The starting design is a 72-residue minibinder that lays two helices and an extended tail against a DUF4912 domain-containing protein from Paenibacillus, or possibly one domain of that protein. All structures and binding outcomes described here come from computational prediction, and none has been measured.

Target sequence: MHAAISGQLVIADRVTDNYEARAHCIQNVRNVVHIRTFPSVTLFYLWAKVLFYGTDHGVVWIKVYDADHQTVWEKKCEGLVNKRVSPAPAGLDMAFQPRFVVHEEGLFHFVMTDADGETLAHYPLYIASLDPS

Starting binder sequence: DKYFQSYGEVSEEDDKELKELMEEKEKYQKKYEENGDSKIGEKLLKIIERLFKLIEKLAKKHNKYYKIYWWN

Predicted structure:
């Protein structure tokens, strides 16, 4: 059974456009991000890919949960349409700047779901302290 | 065809303000760790308050008008 939509998520230090190459540049993919002191604010980038298999439009949610499963950031992406021309795989790529407060180190979960709440992608990111107190 | 990229709902101006406040936070945090000066501590708290207010402002913005077009 193929889902009508699939997704991918990547956390990186920076996501930029290369208009000449018609591509994103994703710099320094991270599994851990270090913060010297808390509280602090996140400054990394989130890259997201959505692929359409049996549809040409859709809605996704992207949410960030802290270690206690509290939502610390969210974005509803409505009106998504295919941005590619055949034979490129149908879908679109997006870049976000999730800016939220972090009070302590811990594991954060970046989750993409469809409109029905089905998980399309999950990216765990550990936010670590550099400065042990 | 014309393509352009949007990076969420954080404007270049707001993101620059965030980065500047984070740099100031680091500066005053280090100074406070060195001597515990109450005036430095007061400035640090004001910087943190501004960071929180800016994050709250950004969290209240809802903007689905960005478009992301991509070719591979």
């Amino acid at each position: 059974m193929h889902a009508a939509i699939s997704g991918q998520l990547v956390i990186a230090d920076r996501v930029t456009d290369n208009y000449e190459a018609r591509a994103h540049c994703i710099q320094n993919v991270r599994n851990v991000v270090h913060i010297r002191t808390f509280p602090s604010v996140t400054l990394f980038y989130l890259w997201a890919k959505v692929l359409f298999y049996g549809t040409d439009h859709g809605v996704v949610w992207i949410k960030v949960y802290d270690a206690d499963h509290q939502t610390v950031w969210e974005k509803k992406c409505e009106g998504l349409v295919n941005k590619r021309v055949s034979p490129a795989p149908a879908g679109l790529d997006m870049a976000f700047q999730p800016r939220f407060v972090v009070h302590e180190e811990g594991l954060f979960h970046f989750v993409m779901t469809d409109a029905d709440g089905e998980t399309l992608a999950h990216y765990p990111l550990y936010i670590a302290s550099l400065d042990p107190s | 065809d014309k393509y352009f990229q949007s990076y969420g709902e954080v404007s270049e101006e707001d993101d620059k303000e965030l980065k500047e406040l984070m740099e100031e936070k680091e500066k005053y945090q280090k100074k406070y760790e060195e001597n515990g000066d109450s005036k430095i501590g007061e400035k640090l708290l004001k910087i943190i308050e501004r960071l929180f207010k800016l994050i709250e402002k950004l969290a209240k913005k809802h903007n689905k008008y960005y478009k992301i077009y991509w070719w591979n």

The binder's first helix runs past the target's R36, T37, V41, L43 and R99, and its second covers the target's P39, V41 and V101. The tail reaches the target's R22, H24 and D93. Each design mutates the current lead, initially this starting binder, and is compared with it.

The first design, E26N, replaces a first-helix glutamate that forms a salt bridge with the target's R36. If this mutation is made, the binder is predicted to bind far worse. No reliable pose emerges, but a shorter, neutral amide cannot supply the charge pairing, which may explain the loss.

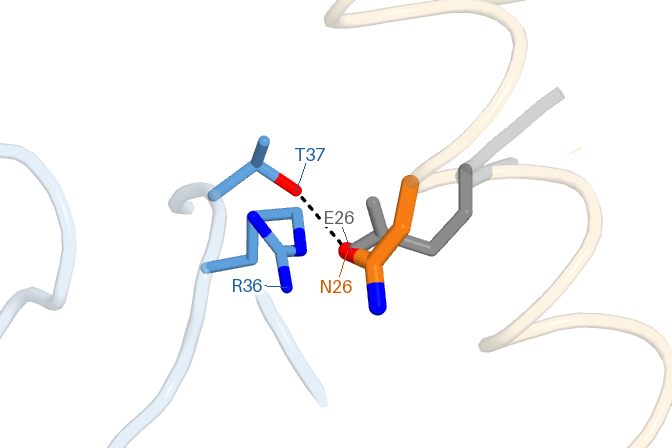
E26N beside the target's R36 and T37, with the old side chain gray, the new one orange and target residues blue. Throughout, dashed lines are the polar contacts of just the one model drawn; only those that persist from model to model count as bonds in the text.

K25Y changes the neighbouring lysine, which hydrogen bonds to the target's T37 and to the backbone at T37 and P39. The predicted outcome is a loss of binding. The complex is left uncertain; a rigid aromatic ring is probably a poor substitute for a flexible amine reaching into this loop.

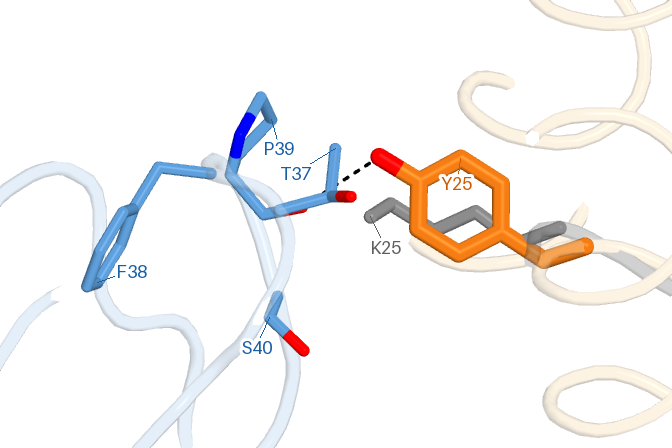
K25Y with the target's loop from T37 to S40.

Y7R alters a first-strand tyrosine that rests on the target's A95. Predicted affinity falls steeply, and the binder finds no dependable placement. Arginine may be unsuitable because it brings charge to a small nonpolar contact.

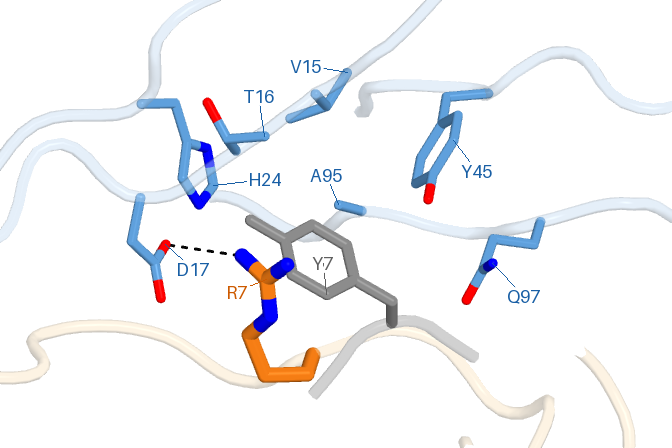
Y7R near the target's Y45, A95 and Q97.

The next design pairs K19D with N72Q. K19 lies against the target's L43 and near the like-charged R14, while the terminal N72 only grazes the target's R22, K49, R84 and D93. Per the model, the pair probably impairs recognition severely. Removing a charge repulsion might have been expected to help, but with two mutations and no trustworthy pose, the cause is unresolved.

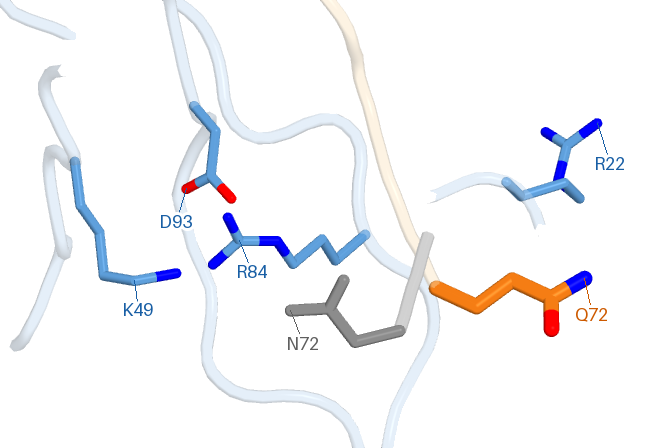
N72Q among the target's R22, K49, R84 and D93.

K25I and E26K together replace the lysine bonded to the target's T37 and P39 and the glutamate paired with its R36. With both made, the binder is expected to bind far worse, and its position is uncertain. Isoleucine has no side-chain donor and lysine would face a like charge, so either could be responsible.

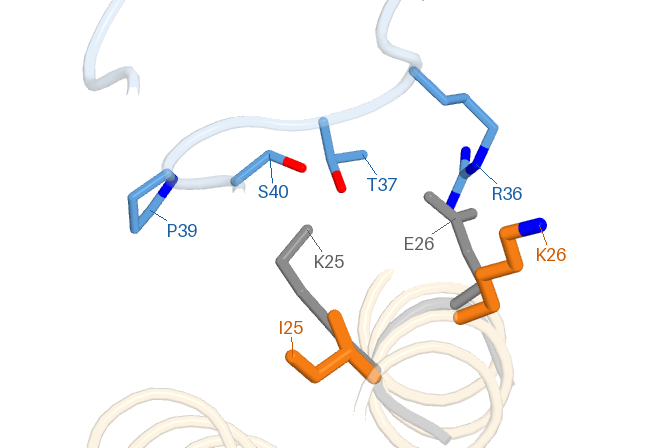
K25I and E26K, overlaid on the earlier pose, by the target's R36, T37 and P39.

I55L exchanges isomers in the second helix, where isoleucine nestles against the target's V41, R99, F100 and V101. The computed outcome is a large loss of binding. No clear pose results, but since hydrophobicity hardly changes, the site probably discriminates by where the side chain branches.

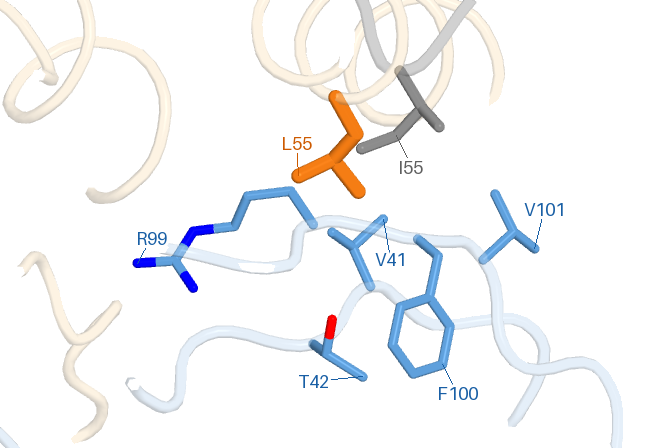
I55L, overlaid on the earlier pose, with the target's V41, R99, F100 and V101.

W70Y changes a tail tryptophan that contacts the target's D17, R22, A23, H24 and D93. Predicted affinity goes down, and the binding mode becomes doubtful. The smaller ring may cover this broad patch less completely.

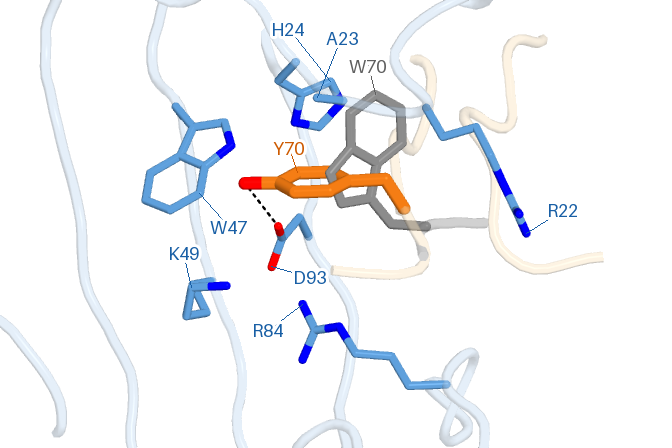
W70Y beside the target's R22, A23, H24 and D93.

V10Y enlarges a valine, in the loop before the first helix, that leans on the target's Q97. According to the model, it probably enhances recognition. The tyrosine both packs and hydrogen bonds with Q97, and the pose shifts: the binder's N63 engages the target's W73, while its L18 leaves the target's R99 and its W70 leaves the target's R22. The benefit may come from this rearrangement as much as from the new bond. This design becomes the current lead.

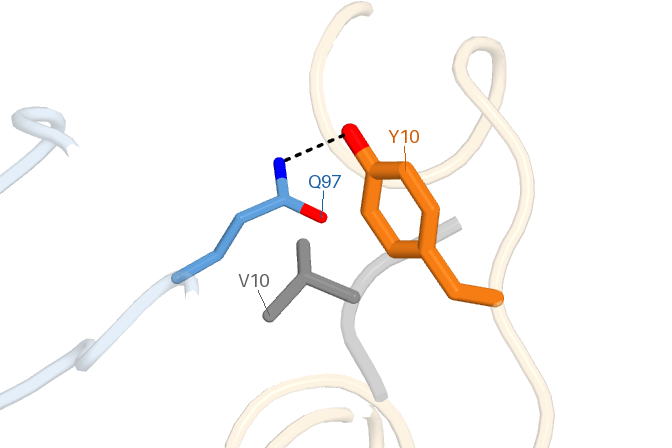
V10Y at the target's Q97, with the old binder overlaid on the new pose.

K30M and K67D are tried together. K30 touches the target's R36 despite their like charges. K67, in the second strand, forms a salt bridge with the target's D17, a hydrogen bond with its Y19 and a backbone pairing with its A95. If both mutations are made, modelled binding is far worse, with no settled pose. Aspartate facing D17 is a plausible cause, though its effect is not isolated.

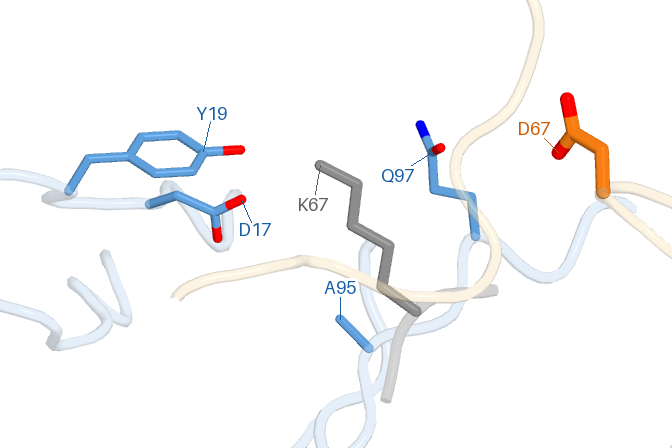
K67D, overlaid on the earlier pose, near the target's D17, Y19 and A95.

Y10H and D15E alter two residues that hydrogen bond to the target's Q97; D15 also pairs with the target's R99. The predicted result is a large loss of binding. No convincing complex forms. Both mutations change the reach of a polar group, and either might upset the local geometry.

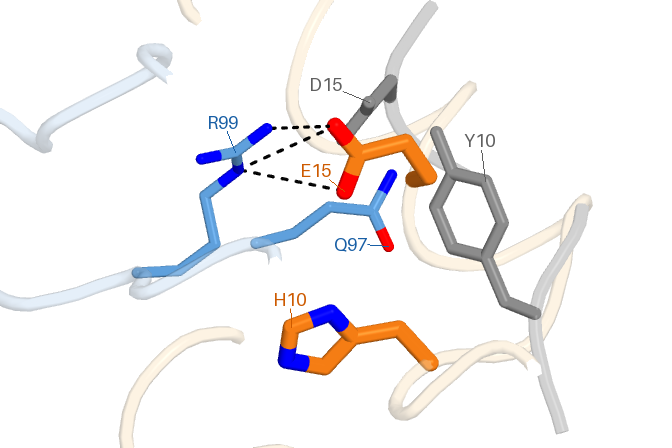
Y10H and D15E with the target's Q97 and R99.

Y66I replaces a second-strand tyrosine lying on the target's K75 and F96. Computed affinity drops sharply, and the binder cannot be placed with confidence. In this lead, the contacts made by the ring may be hard to spare.

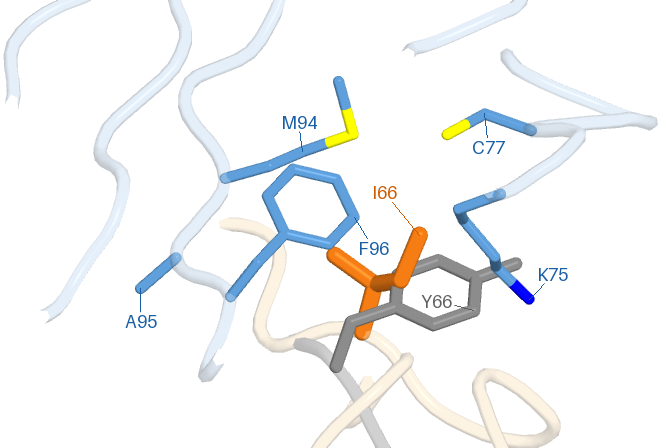
Y66I among the target's K75, C77, M94 and F96.

E33Y replaces another first-helix glutamate that forms a salt bridge with the target's R36. The model suggests that this impairs recognition. The tyrosine finds no lasting partner, and the binder's K30 also parts from R36, so the acid probably helps hold this end of the helix in place.

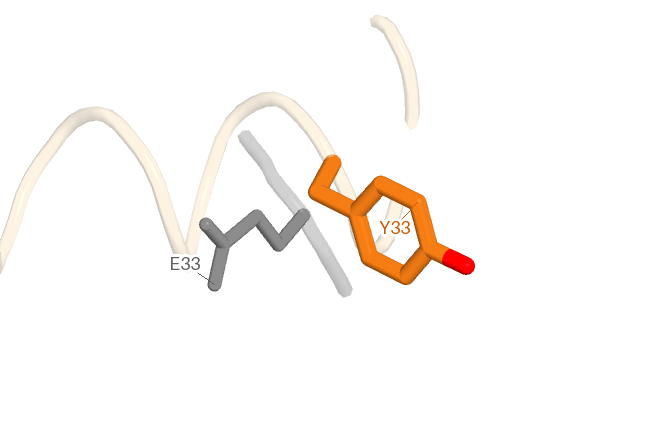
E33Y, with the old binder overlaid on the new pose and no target residue near enough to draw.

H62Q changes a histidine, late in the second helix, that sits against the target's R99. With this mutation, the binder is predicted to bind better. The glutamine hydrogen bonds to the target's W73 and to the backbone of its Q97, and the main chain at binder positions 62 and 63 bonds to the target's K75. A flexible amide seems suited to bridging these groups, although a few first-helix contacts are lost. H62Q joins V10Y in the current lead.

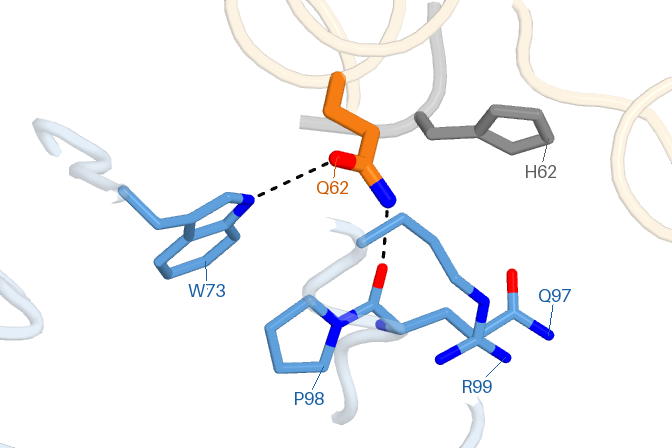
H62Q near the target's W73, Q97 and R99, with the old binder overlaid on the new pose.

The next design combines A59I with Y66I. A59, in the second helix, has no persistent target contact, while Y66 lies on the target's K75 and F96 and bonds to the backbone of its E78. The predicted outcome is a gain in binding. I66 settles on the target's nonpolar C77 and M94, and I59 just brushes its R99. Since Y66I alone fared badly before, its effect probably depends on A59I, on the newly acquired Q62, or on both. Both mutations enter the current lead.

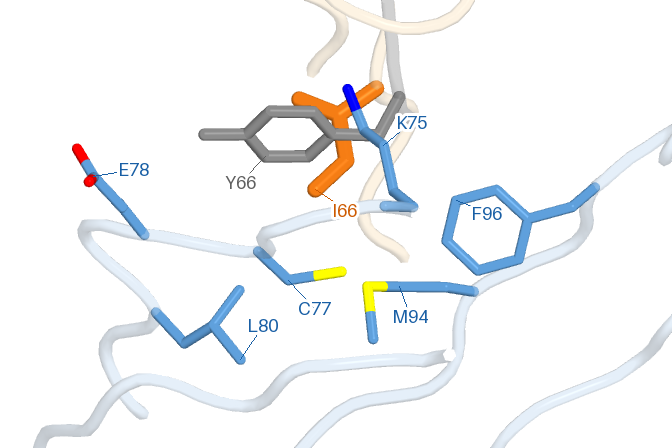
Y66I with the target's K75, C77, M94 and F96.

D15E, now alone, lengthens the acid paired with the target's R99. Predicted affinity declines steeply. The salt bridge survives, but the binder's K30 and E33 lose the target's R36, and its I48 loses the target's P39. The extra methylene may displace the helix enough to loosen distant contacts.

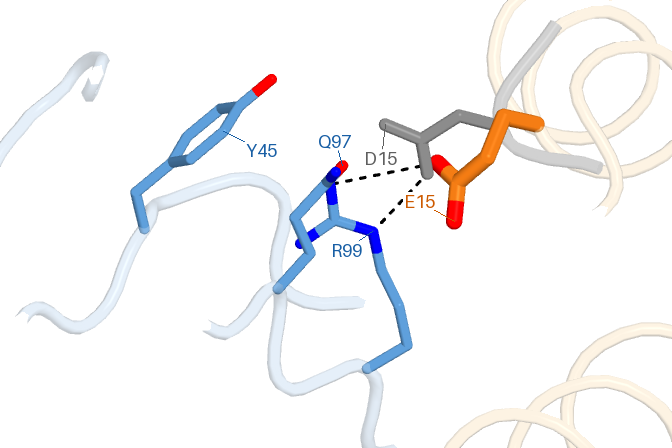
D15E beside the target's Y45, Q97 and R99.

L18W enlarges a first-helix leucine seated on the target's V41, L43 and R99. Per the model, recognition probably suffers greatly. Tryptophan keeps V41 and L43 and reaches the target's S40, but gives up R99, and the binder's M22 loses V41. The ring appears too bulky for this shared surface.

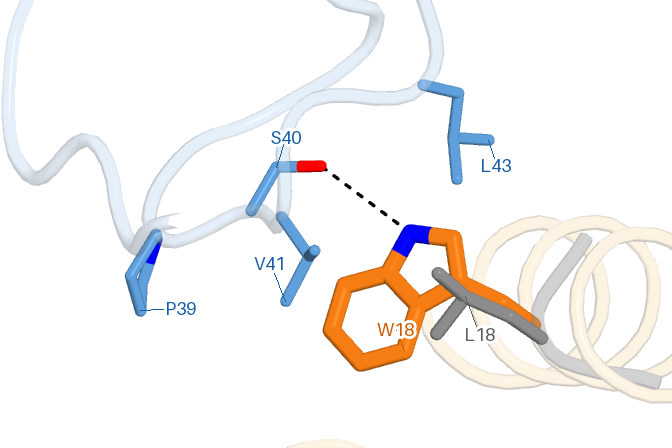
L18W at the target's S40, V41 and L43, with the old binder overlaid on the new pose.

Q62M replaces the glutamine bonded to the target's W73, K75 and Q97. If it is made, the binder is expected to bind far worse. Methionine packs against the target's W73, Q97 and P98 and keeps the main-chain bond to K75, but the side-chain hydrogen bonds vanish. Packing alone does not seem to compensate for them.

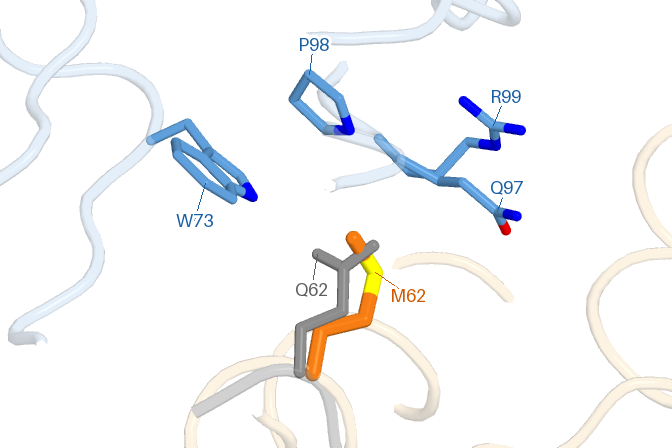
Q62M among the target's W73, Q97, P98 and R99.

Y10M changes a tyrosine that, in the current lead, only skims the target's Q97 and R99. The computed outcome is a large loss of binding. Methionine touches them just as lightly, so local contacts do not explain the result. Hydrogen bonds lost elsewhere, including that from the binder's Q62 to the target's Q97, suggest an indirect effect on the pose.

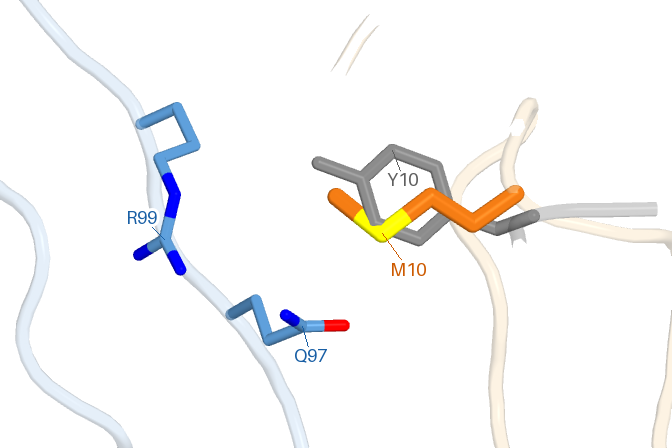
Y10M near the target's Q97 and R99.

F4Y and W70N alter opposite ends of the chain. F4 rests on the target's Y19, while W70 now lies on the target's K83, R84 and L92 and bonds to the backbone of its V81. Predicted affinity is much lower. Y4 keeps its contact, but N70 retains only K83, and the binder's K67 loses its bond to the target's Y19. The missing indole is the likelier cause, consistent with W70Y, though the mutations are not tested separately.

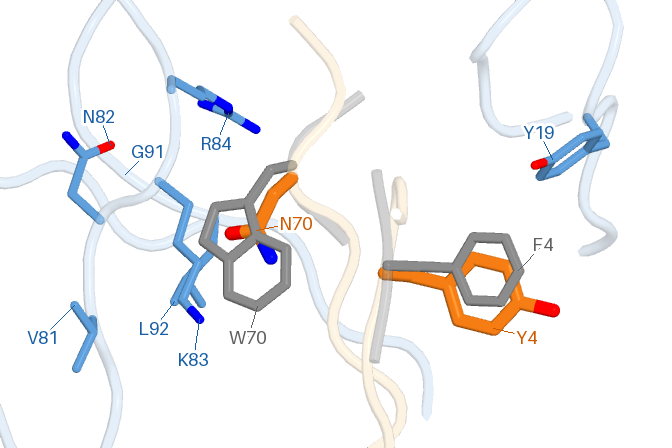
F4Y and W70N with the target's Y19, V81, K83, R84 and L92.

The best design overall carries V10Y, A59I, H62Q and Y66I. It is predicted to bind far better than the starting design, and its interface is modelled with confidence.

Final binder sequence: DKYFQSYGEYSEEDDKELKELMEEKEKYQKKYEENGDSKIGEKLLKIIERLFKLIEKLIKKQNKYIKIYWWN

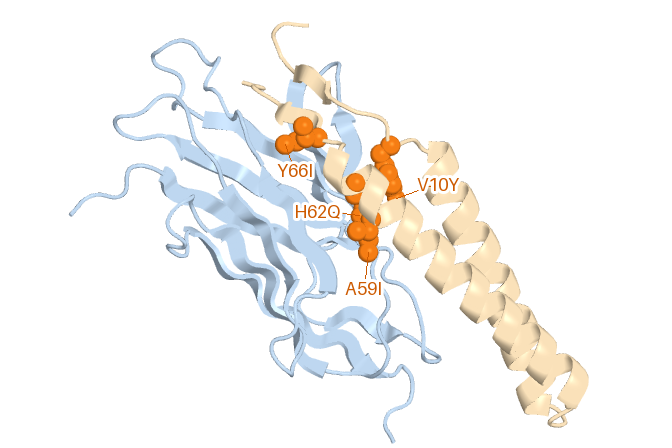
The final complex, with the target pale blue, the binder pale orange and side chains that differ from the start as orange spheres.

The predictions favor a closely fitted nonpolar centre, with the binder's L18, M22, I48, L51, F52 and I55 covering the target's P39, V41, L43 and V101. Around it, they favor acids at binder positions 26 and 33 for the target's R36, lysine at 25 for its T37 loop, aspartate at 15 for its R99, and glutamine at 62 for its W73 and Q97. Tyrosine is preferred at 10, despite little direct contact in the end.

Along the binder's tail, the best-ranked arrangement sets K67 against the target's D17, Y69 alongside its D93, W70 on its K83, R84 and L92, and W71 on its R22 and H24. Isoleucine at 66 is favored only in the design that also has I59 and Q62. The predictions argue against removing the charge pairs, trading hydrogen-bonding side chains for nonpolar ones, placing arginine at 7, enlarging position 18 or shrinking position 70. They also warn that mutations as conservative as I55L and D15E can be costly.